User: The target is a bacterial PilZ domain-containing protein: MEERRREKRAGEFQEIKEINRQPGDGSHILDLSPSGAKLETTLTFSLGEAVEFAYLKPGEAQETRHWGQVVWVLPSPTKPGRYLLGVEFLLPGG

The starting minibinder is: MEEEEEYLEEAARIFERLLKALEQVISLLRSADSPPGRAVEEFRENVRPPEPEEGEGYGYQYKNGRTYYLSFDHVEDVLDVFEMWIEVLQ

This is the structural model for those sequences.
Amino acid sequence: MEERRREKRAGEFQEIKEINRQPGDGSHILDLSPSGAKLETTLTFSLGEAVEFAYLKPGEAQETRHWGQVVWVLPSPTKPGRYLLGVEFLLPGG
Amino acid sequence: MEEEEEYLEEAARIFERLLKALEQVISLLRSADSPPGRAVEEFRENVRPPEPEEGEGYGYQYKNGRTYYLSFDHVEDVLDVFEMWIEVLQ
């Protein structure tokens, strides 16, 4: 395995419409995969906190919604007052 | 058996990269003493390699004693953030 570069992840810069059923104002998806996501937000989260977020994919009429758990939180290197967080999506049964 | 050895070797390499990047970021942030510096130091204090019987990735510990298990994909995301910190702070 040639240790894939992460430049090819499906990094759709998408505006988040809701986080935990509150408006996601200024929050964005930076990176998305079937099992998790990297988000940028002004909201603060604790490690292990459950999170739900929704966004609208380009060209779609229905929101896509994910449920997961915050597994890391770090401050943004480039945008003061913003945080980056990793979300591990919750799997059915397990 | 061979699969377990390959996993442990990859985990060790990723953990070395993580610690190296953490060291650089903390060194650069040491005098900042801001919420960003504390968050990175808390991450450093809680990251550790998994025990052989615990499986894949790294574990976090919260103050309440719980451990979170990071997949390698999440560790790569964290490394990207640390690399950006190093570039910004130099």
């Amino acid at each position: 395995m040639e240790e894939r570069r992460r430049e090819k992840r499906a990094g759709e810069f998408q505006e988040i419409k809701e986080i935990n059923r509150q408006p996601g104002d200024g929050s964005h998806i930076l990176d998305l995969s079937p099992s998790g996501a990297k988000l940028e937000t002004t909201l603060t989260f604790s490690l292990g906190e459950a999170v739900e977020f929704a966004y609208l994919k380009p060209g779609e009429a229905q929101e896509t919604r994910h449920w997961g758990q915050v597994v890391w939180v770090l401050p943004s290197p480039t945008k003061p007052g913003r945080y980056l967080l990793g979300v591990e999506f919750l799997l059915p049964g397990g | 058996m061979e699969e377990e050895e390959e996993y442990l070797e990859e985990a060790a390499r990723i953990f070395e990269r993580l610690l190296k990047a953490l060291e650089q970021v903390i060194s650069l942030l040491r005098s900042a003493d801001s919420p960003p510096g504390r968050a990175v130091e808390e991450f450093r204090e809680n990251v550790r390699p998994p025990e052989p019987e615990e499986g894949e990735g790294y574990g976090y510990q919260y103050k309440n004693g719980r451990t979170y298990y990071l997949s390698f994909d999440h560790v790569e995301d964290v490394l990207d953030v640390f690399e950006m910190w190093i570039e910004v702070l130099q």

Reply: All structures and binding effects discussed here are model predictions, not experimental findings.

User: What does A21R+Y62L+H74Q+W85Q do? Binder A21 has no steady contact, while Y62 touches target L47. H74 sits against target V71, W72, G86 and V87 and hydrogen-bonds to E88. W85 covers target P75, S76 and P77, bonding to the P75 backbone.

Reply: Predicted affinity is far lower, so the starting design remains the current lead. The model cannot place this mutant reliably. Removing interface rings from both the binder's first strand and third helix probably costs too much contact, though no single mutation can be blamed.

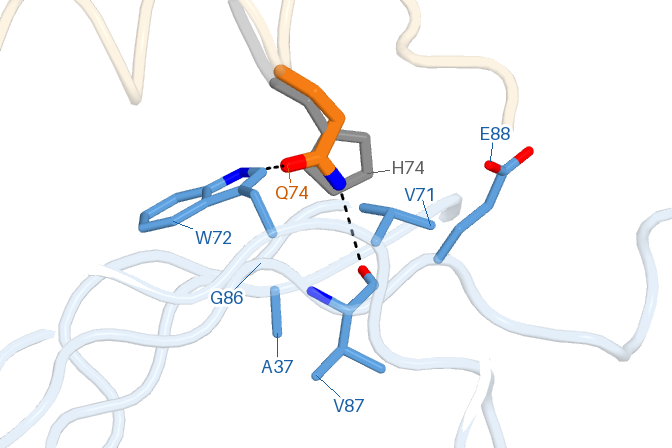
H74Q near target V71, W72 and E88, with the old side chain gray, the new one orange and target residues blue. Here and below, any dashes link polar atoms that lie close in one sampled model; the discussion ignores those that don't recur across predictions.

User: And Y62H+H74N+E76Q+V78Q? Binder Y62 and H74 have those same partners, E76 has none, and V78 rests against target W72 and L74.

Reply: This mutant is much less likely to bind, by the model, and the lead stays. No dependable pose emerges. Plausibly, asparagine is too short to replace the histidine, and polar glutamine suits the hydrophobic W72 and L74 poorly.

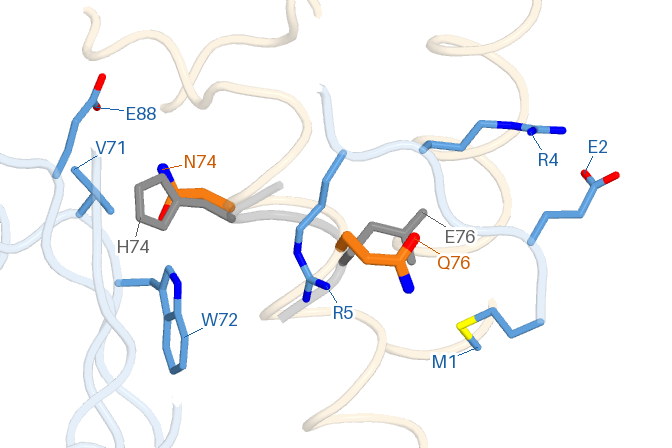
H74N and E76Q with target R5, V71, W72 and E88.

User: What about E76Y+W85F, both in the third helix? Binder E76 lacks a partner, and W85 lies along target P75 to P77.

Reply: Computed binding goes up, making this the current lead. Y76 reaches target R5 and R6, while F85 keeps both prolines but gives up the backbone hydrogen bond. Binder Y60 gains target L47 and M84 gains T78, though A39 loses P75. A tyrosine ring against arginine side chains may supply the benefit, but the mutations are not tested separately.

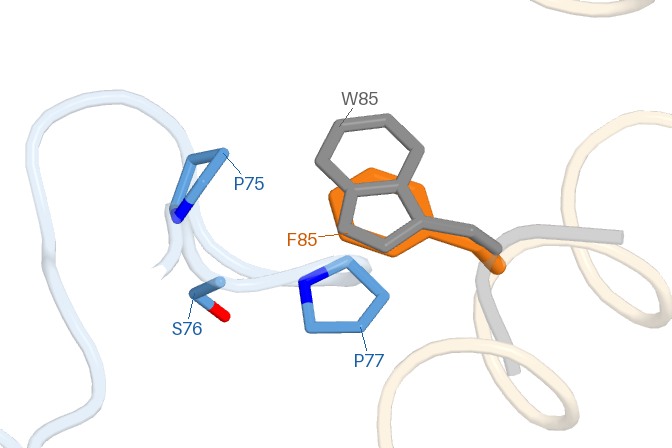
W85F beside target P75, S76 and P77.

User: How does Y60L+Y68F fare, on the binder's strands? In the lead, Y60 touches target L47 and hydrogen-bonds to the V71 backbone, while Y68 touches V71 and bonds to E88.

Reply: The pair is expected to enhance affinity and is carried forward. L60 has no steady contact in this pose, and F68 meets target G48 and Q69. Both hydrogen bonds disappear, so the contacts do not explain the gain.

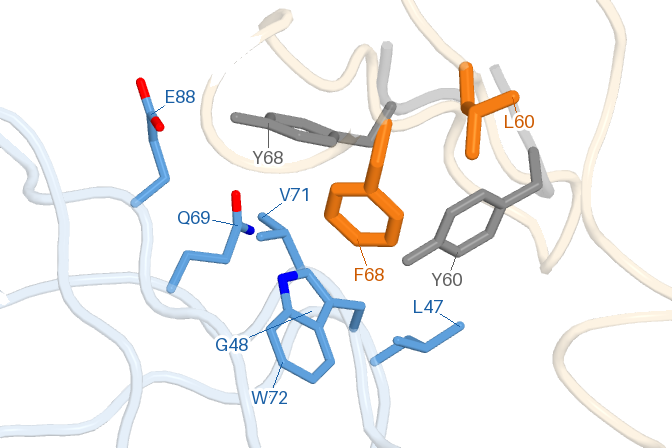
Y68F and Y60L with target L47, G48, Q69, V71 and E88.

User: What happens with P35E+A39M+V40I+M84E? In the binder's second helix, P35 has no partner, A39 now touches target V73 and L74, and V40 touches P75. In the third, M84 meets target P77 and T78.

Reply: Predicted affinity is higher, and this mutant becomes the current lead. E35 lies against target Y83 and hydrogen-bonds to it, M39 spans L74, P75 and Y83, I40 keeps P75, and E84 keeps only P77. Binder P36 also picks up target P75, and F85 picks up S76. Longer side chains probably let the second helix cover this patch more fully, though the credit is shared.

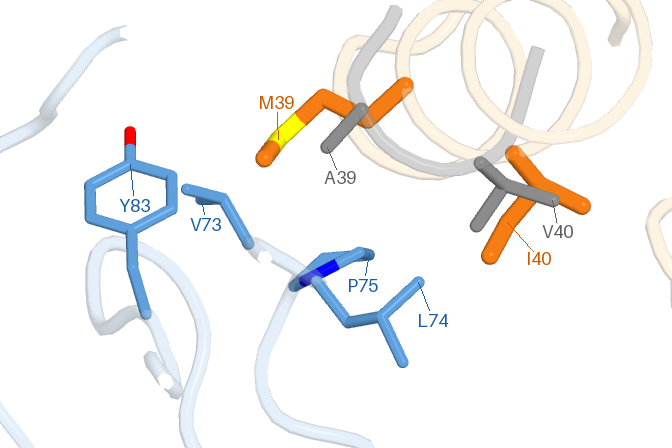
A39M and V40I with target V73, L74, P75 and Y83.

User: How about E10S+E35S+H74Q+Y76E? Binder E10 has no contact, E35 bonds to target Y83, and Y76 touches R5. H74 keeps its site, now hydrogen-bonding to both target W72 and E88.

Reply: Computed binding goes down sharply, with no trustworthy pose, so the lead is unchanged. Glutamine can form hydrogen bonds but may not fill the site as the flat histidine ring does. Shortening residue 35 and removing the ring at 76 could add to the loss.

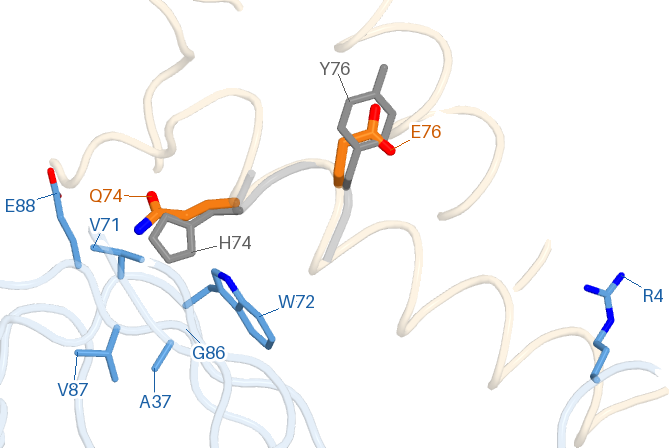
H74Q and Y76E with target R4, V71, W72 and E88.

User: What of V47I+E56G? Both are binder loop residues without steady target contacts.

Reply: Predicted affinity is about the same, and neither mutation is kept. The new residues also stay clear of the target, which probably explains it. Elsewhere, binder M39 gains target V73, Y62 trades G48 for contact and a backbone hydrogen bond with V71, and L60 loses a contact it has with W72 in the lead.

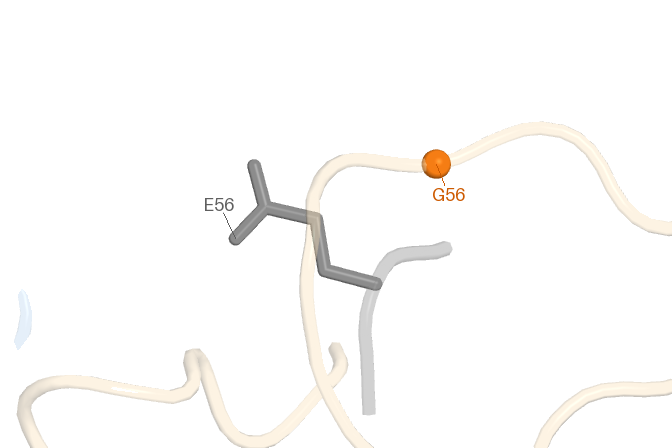
E56G, with the old binder laid onto the new pose and no target residue close enough to draw.

User: And P36F+H74Y? Binder P36 touches target P75, while H74 fits among V71, W72, G86 and V87, bonding to W72 and E88.

Reply: These are expected to hurt a great deal, so the lead stays. F36 still touches target P75. Y74 hydrogen-bonds to the backbone of target S35, G36 and V87 and touches V71 and E88, but loses W72. Binder E35 also loses target Y83. With the glutamine and asparagine mutants, this suggests that the site favors histidine's particular size and bonding geometry, although position 74 never changes alone.

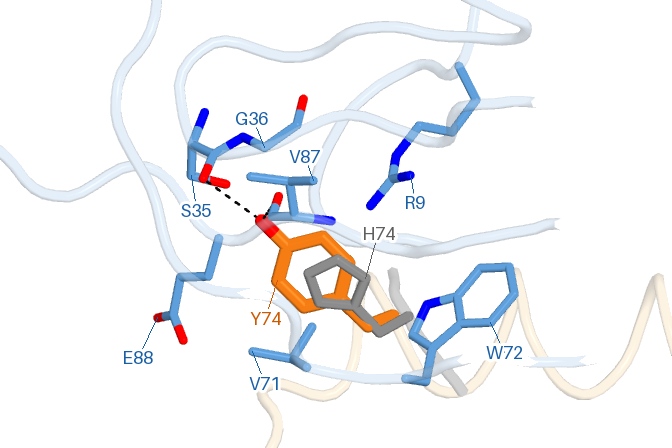
H74Y among target S35, G36, V71, W72, V87 and E88.

User: What does E35K+F43L do in the second helix? Binder E35 hydrogen-bonds to target Y83, and F43 rests against L74.

Reply: The mutant is less likely to bind, by the model, and is set aside. K35 finds no steady partner, and L43 only grazes target L74. Lysine cannot accept a hydrogen bond as glutamate does, and leucine has less reach than phenylalanine, so either could be responsible.

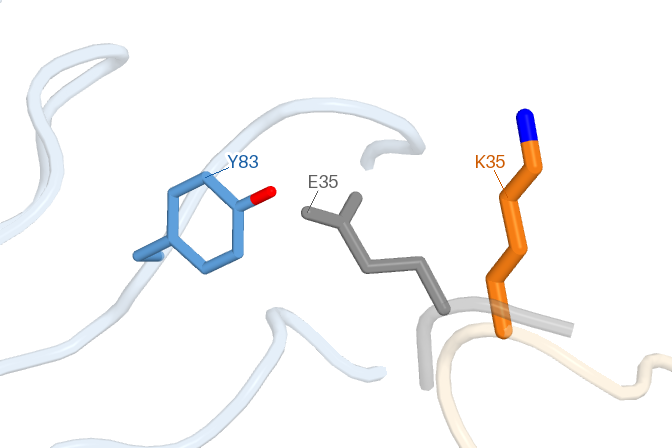
E35K near target Y83.

User: How does E10W+M39R+L60I+D73W compare? Binder E10 has no contact, M39 covers target L74, P75 and Y83, L60 touches L47 and W72, and D73 sits near the like-charged E7.

Reply: Predicted affinity is lower, leaving the lead in place. W10 and R39 hydrogen-bond to the backbone of target E2 and F45 respectively, and W73 meets R9 and S33. However, R39 loses target L74, I60 loses W72, and F85 loses S76. The added contacts may not repay the lost hydrophobic ones.

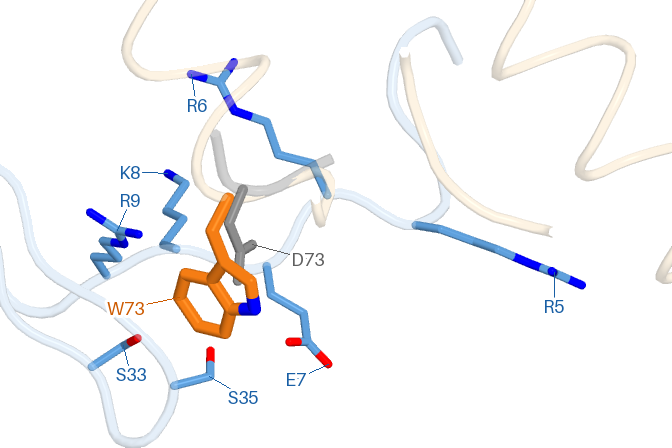
D73W with target E7, R9 and S33.

User: What about E6R+F72Y+D73E+L79G? Binder E6, F72 and L79 have no steady target contact, and D73 is close to target E7.

Reply: Computed binding goes down steeply, and the lead holds. The model settles on no reliable arrangement, so contacts offer no explanation. Glycine tends to destabilize helices, and L79G may weaken the one carrying much of the interface. E73 also retains the negative charge.

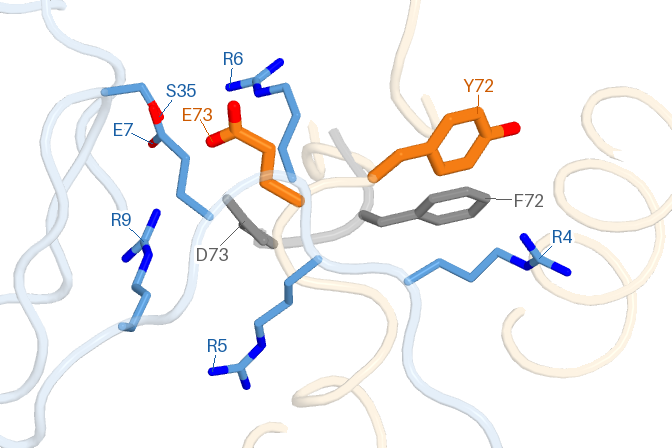
D73E and F72Y near target R5, E7 and R9, with the mutant laid onto the earlier design's pose.

User: And F43A+F72I? Binder F43 touches target L74, while F72 has no target partner.

Reply: This pair is expected to reduce affinity greatly and is not kept. Neither new residue contacts the target. Binder L60 also loses target W72, Y62 loses G48, and H74 loses V87. These scattered losses suggest that one or both phenylalanines help hold the binder in shape.

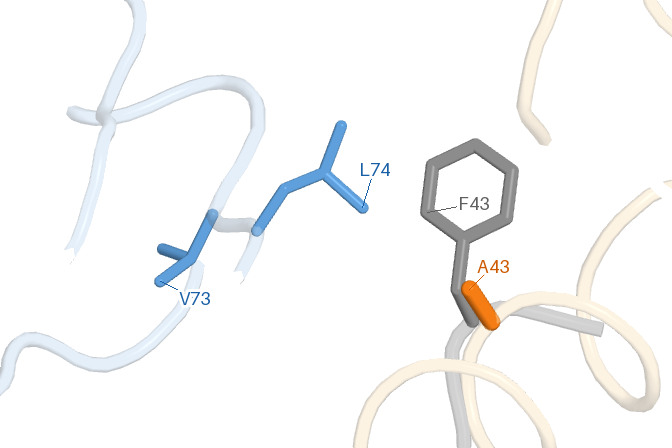
F43A beside target V73 and L74.

User: What happens with L70F+D77Q? Binder L70, on the second strand, touches target V71. D77 lies against target K38 and W72, near the like-charged D31.

Reply: Predicted affinity is lower, so the lead stays. F70 still touches target V71, and Q77 hydrogen-bonds to D31 and keeps K38, but loses W72. Aspartate's attraction to K38 and nearby R9 may outweigh its repulsion from D31, or the larger F70 may fit less well.

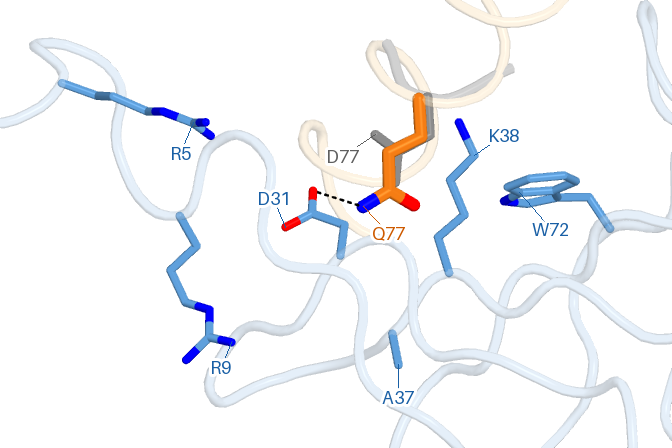
D77Q with target R9, D31, K38 and W72.

User: How about R13D+F85L? Binder R13, in the first helix, has no contact, and F85 lies along target P75, S76 and P77.

Reply: Computed binding is essentially unchanged, and the lead is retained. D13 remains without a partner, L85 touches only target P77, and binder D77 loses W72. A smaller hydrophobic side chain apparently suffices at 85, unless R13D offsets a loss.

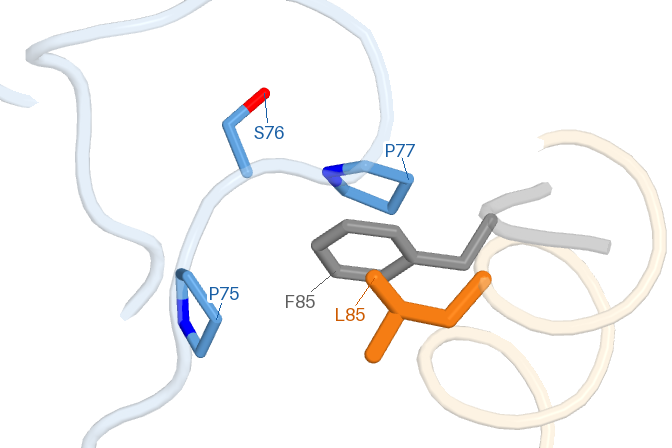
F85L beside target P75, S76 and P77.

User: What of E10S+M39F+F68Y+F85W? Binder E10 has no contact, M39 spans target L74, P75 and Y83, F68 touches V71 and E88 in the lead, and F85 covers P75 to P77.

Reply: The combination is expected to hurt, so it is dropped. S10 touches nothing on the target, F39 trades L74 for V73, Y68 moves to G48 and Q69, and W85 regains the P75 backbone bond. Binder P36, L60 and Y62 lose target P75, W72 and G48 respectively. The bulkier side chains may keep their neighbors from settling against the target.

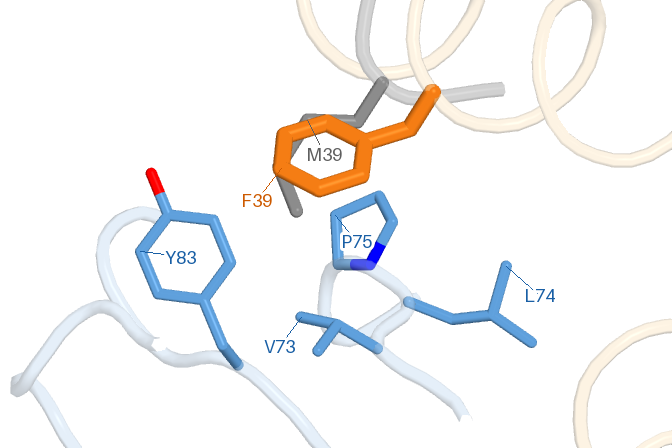
M39F with target V73, L74, P75 and Y83.

User: And I40F+F43L+F68Y+D77N? Binder I40 touches target P75, F43 touches L74, F68 meets V71 and E88, and D77 lies against K38 and W72.

Reply: By the model, this mutant is far less likely to bind, and the lead stands. The binder shifts on the target: F40 moves to L74, L43 merely brushes W72, Y68 meets Q69, and L60 loses W72. N77 keeps target K38 and W72 but has no charge. Moving bulk from position 43 to 40 may unseat the second helix, and neutralizing 77 could contribute.

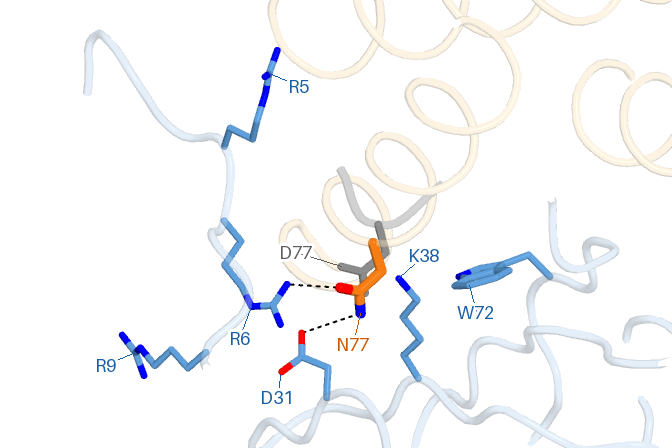
D77N with target R9, D31, K38 and W72.

User: Which design is best overall, and what does this target want?

Reply: The best carries P35E+A39M+V40I+Y60L+Y68F+E76Y+M84E+W85F, with a confidently modelled interface and far higher predicted affinity than the start: MEEEEEYLEEAARIFERLLKALEQVISLLRSADSEPGRMIEEFRENVRPPEPEEGEGYGLQYKNGRTFYLSFDHVYDVLDVFEEFIEVLQ

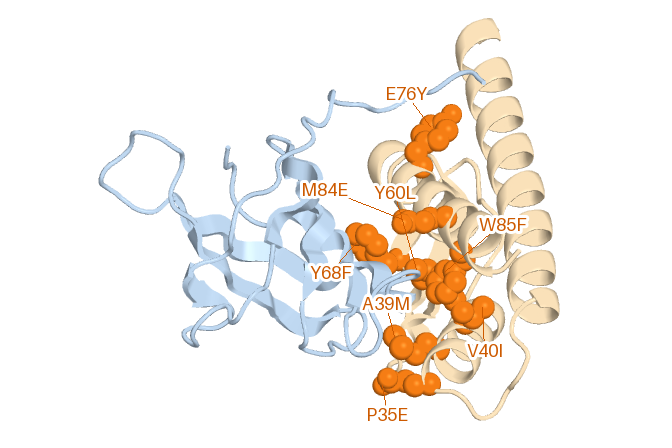
The whole final complex, with the target pale blue, the binder pale orange and side chains that differ from the start as orange spheres.

The predictions favor hydrophobic coverage of the target from V71 to P77. The binder's third helix supplies V78, V81, F82 and F85 against target W72, L74, P75 and P77, with leucine apparently tolerated at 85. Its second helix adds P36, M39, I40 and F43 around target L74 and P75, while L60, Y62, F68 and L70 on the strands cover L47 and V71.

Around that core, the model prefers binder H74 bonding to target W72 and E88, D77 beside K38, E35 bonding to Y83, and Y76 against R5.

Since mutations always come in groups, individual preferences are inferences. Still, the predictions argue against replacing binder H74, shrinking F43, neutralizing D77, putting arginine or phenylalanine at 39, restoring tyrosine at 68, or introducing glycine into the third helix. They also give no reason to trade hydrophobic fit for extra hydrogen bonds.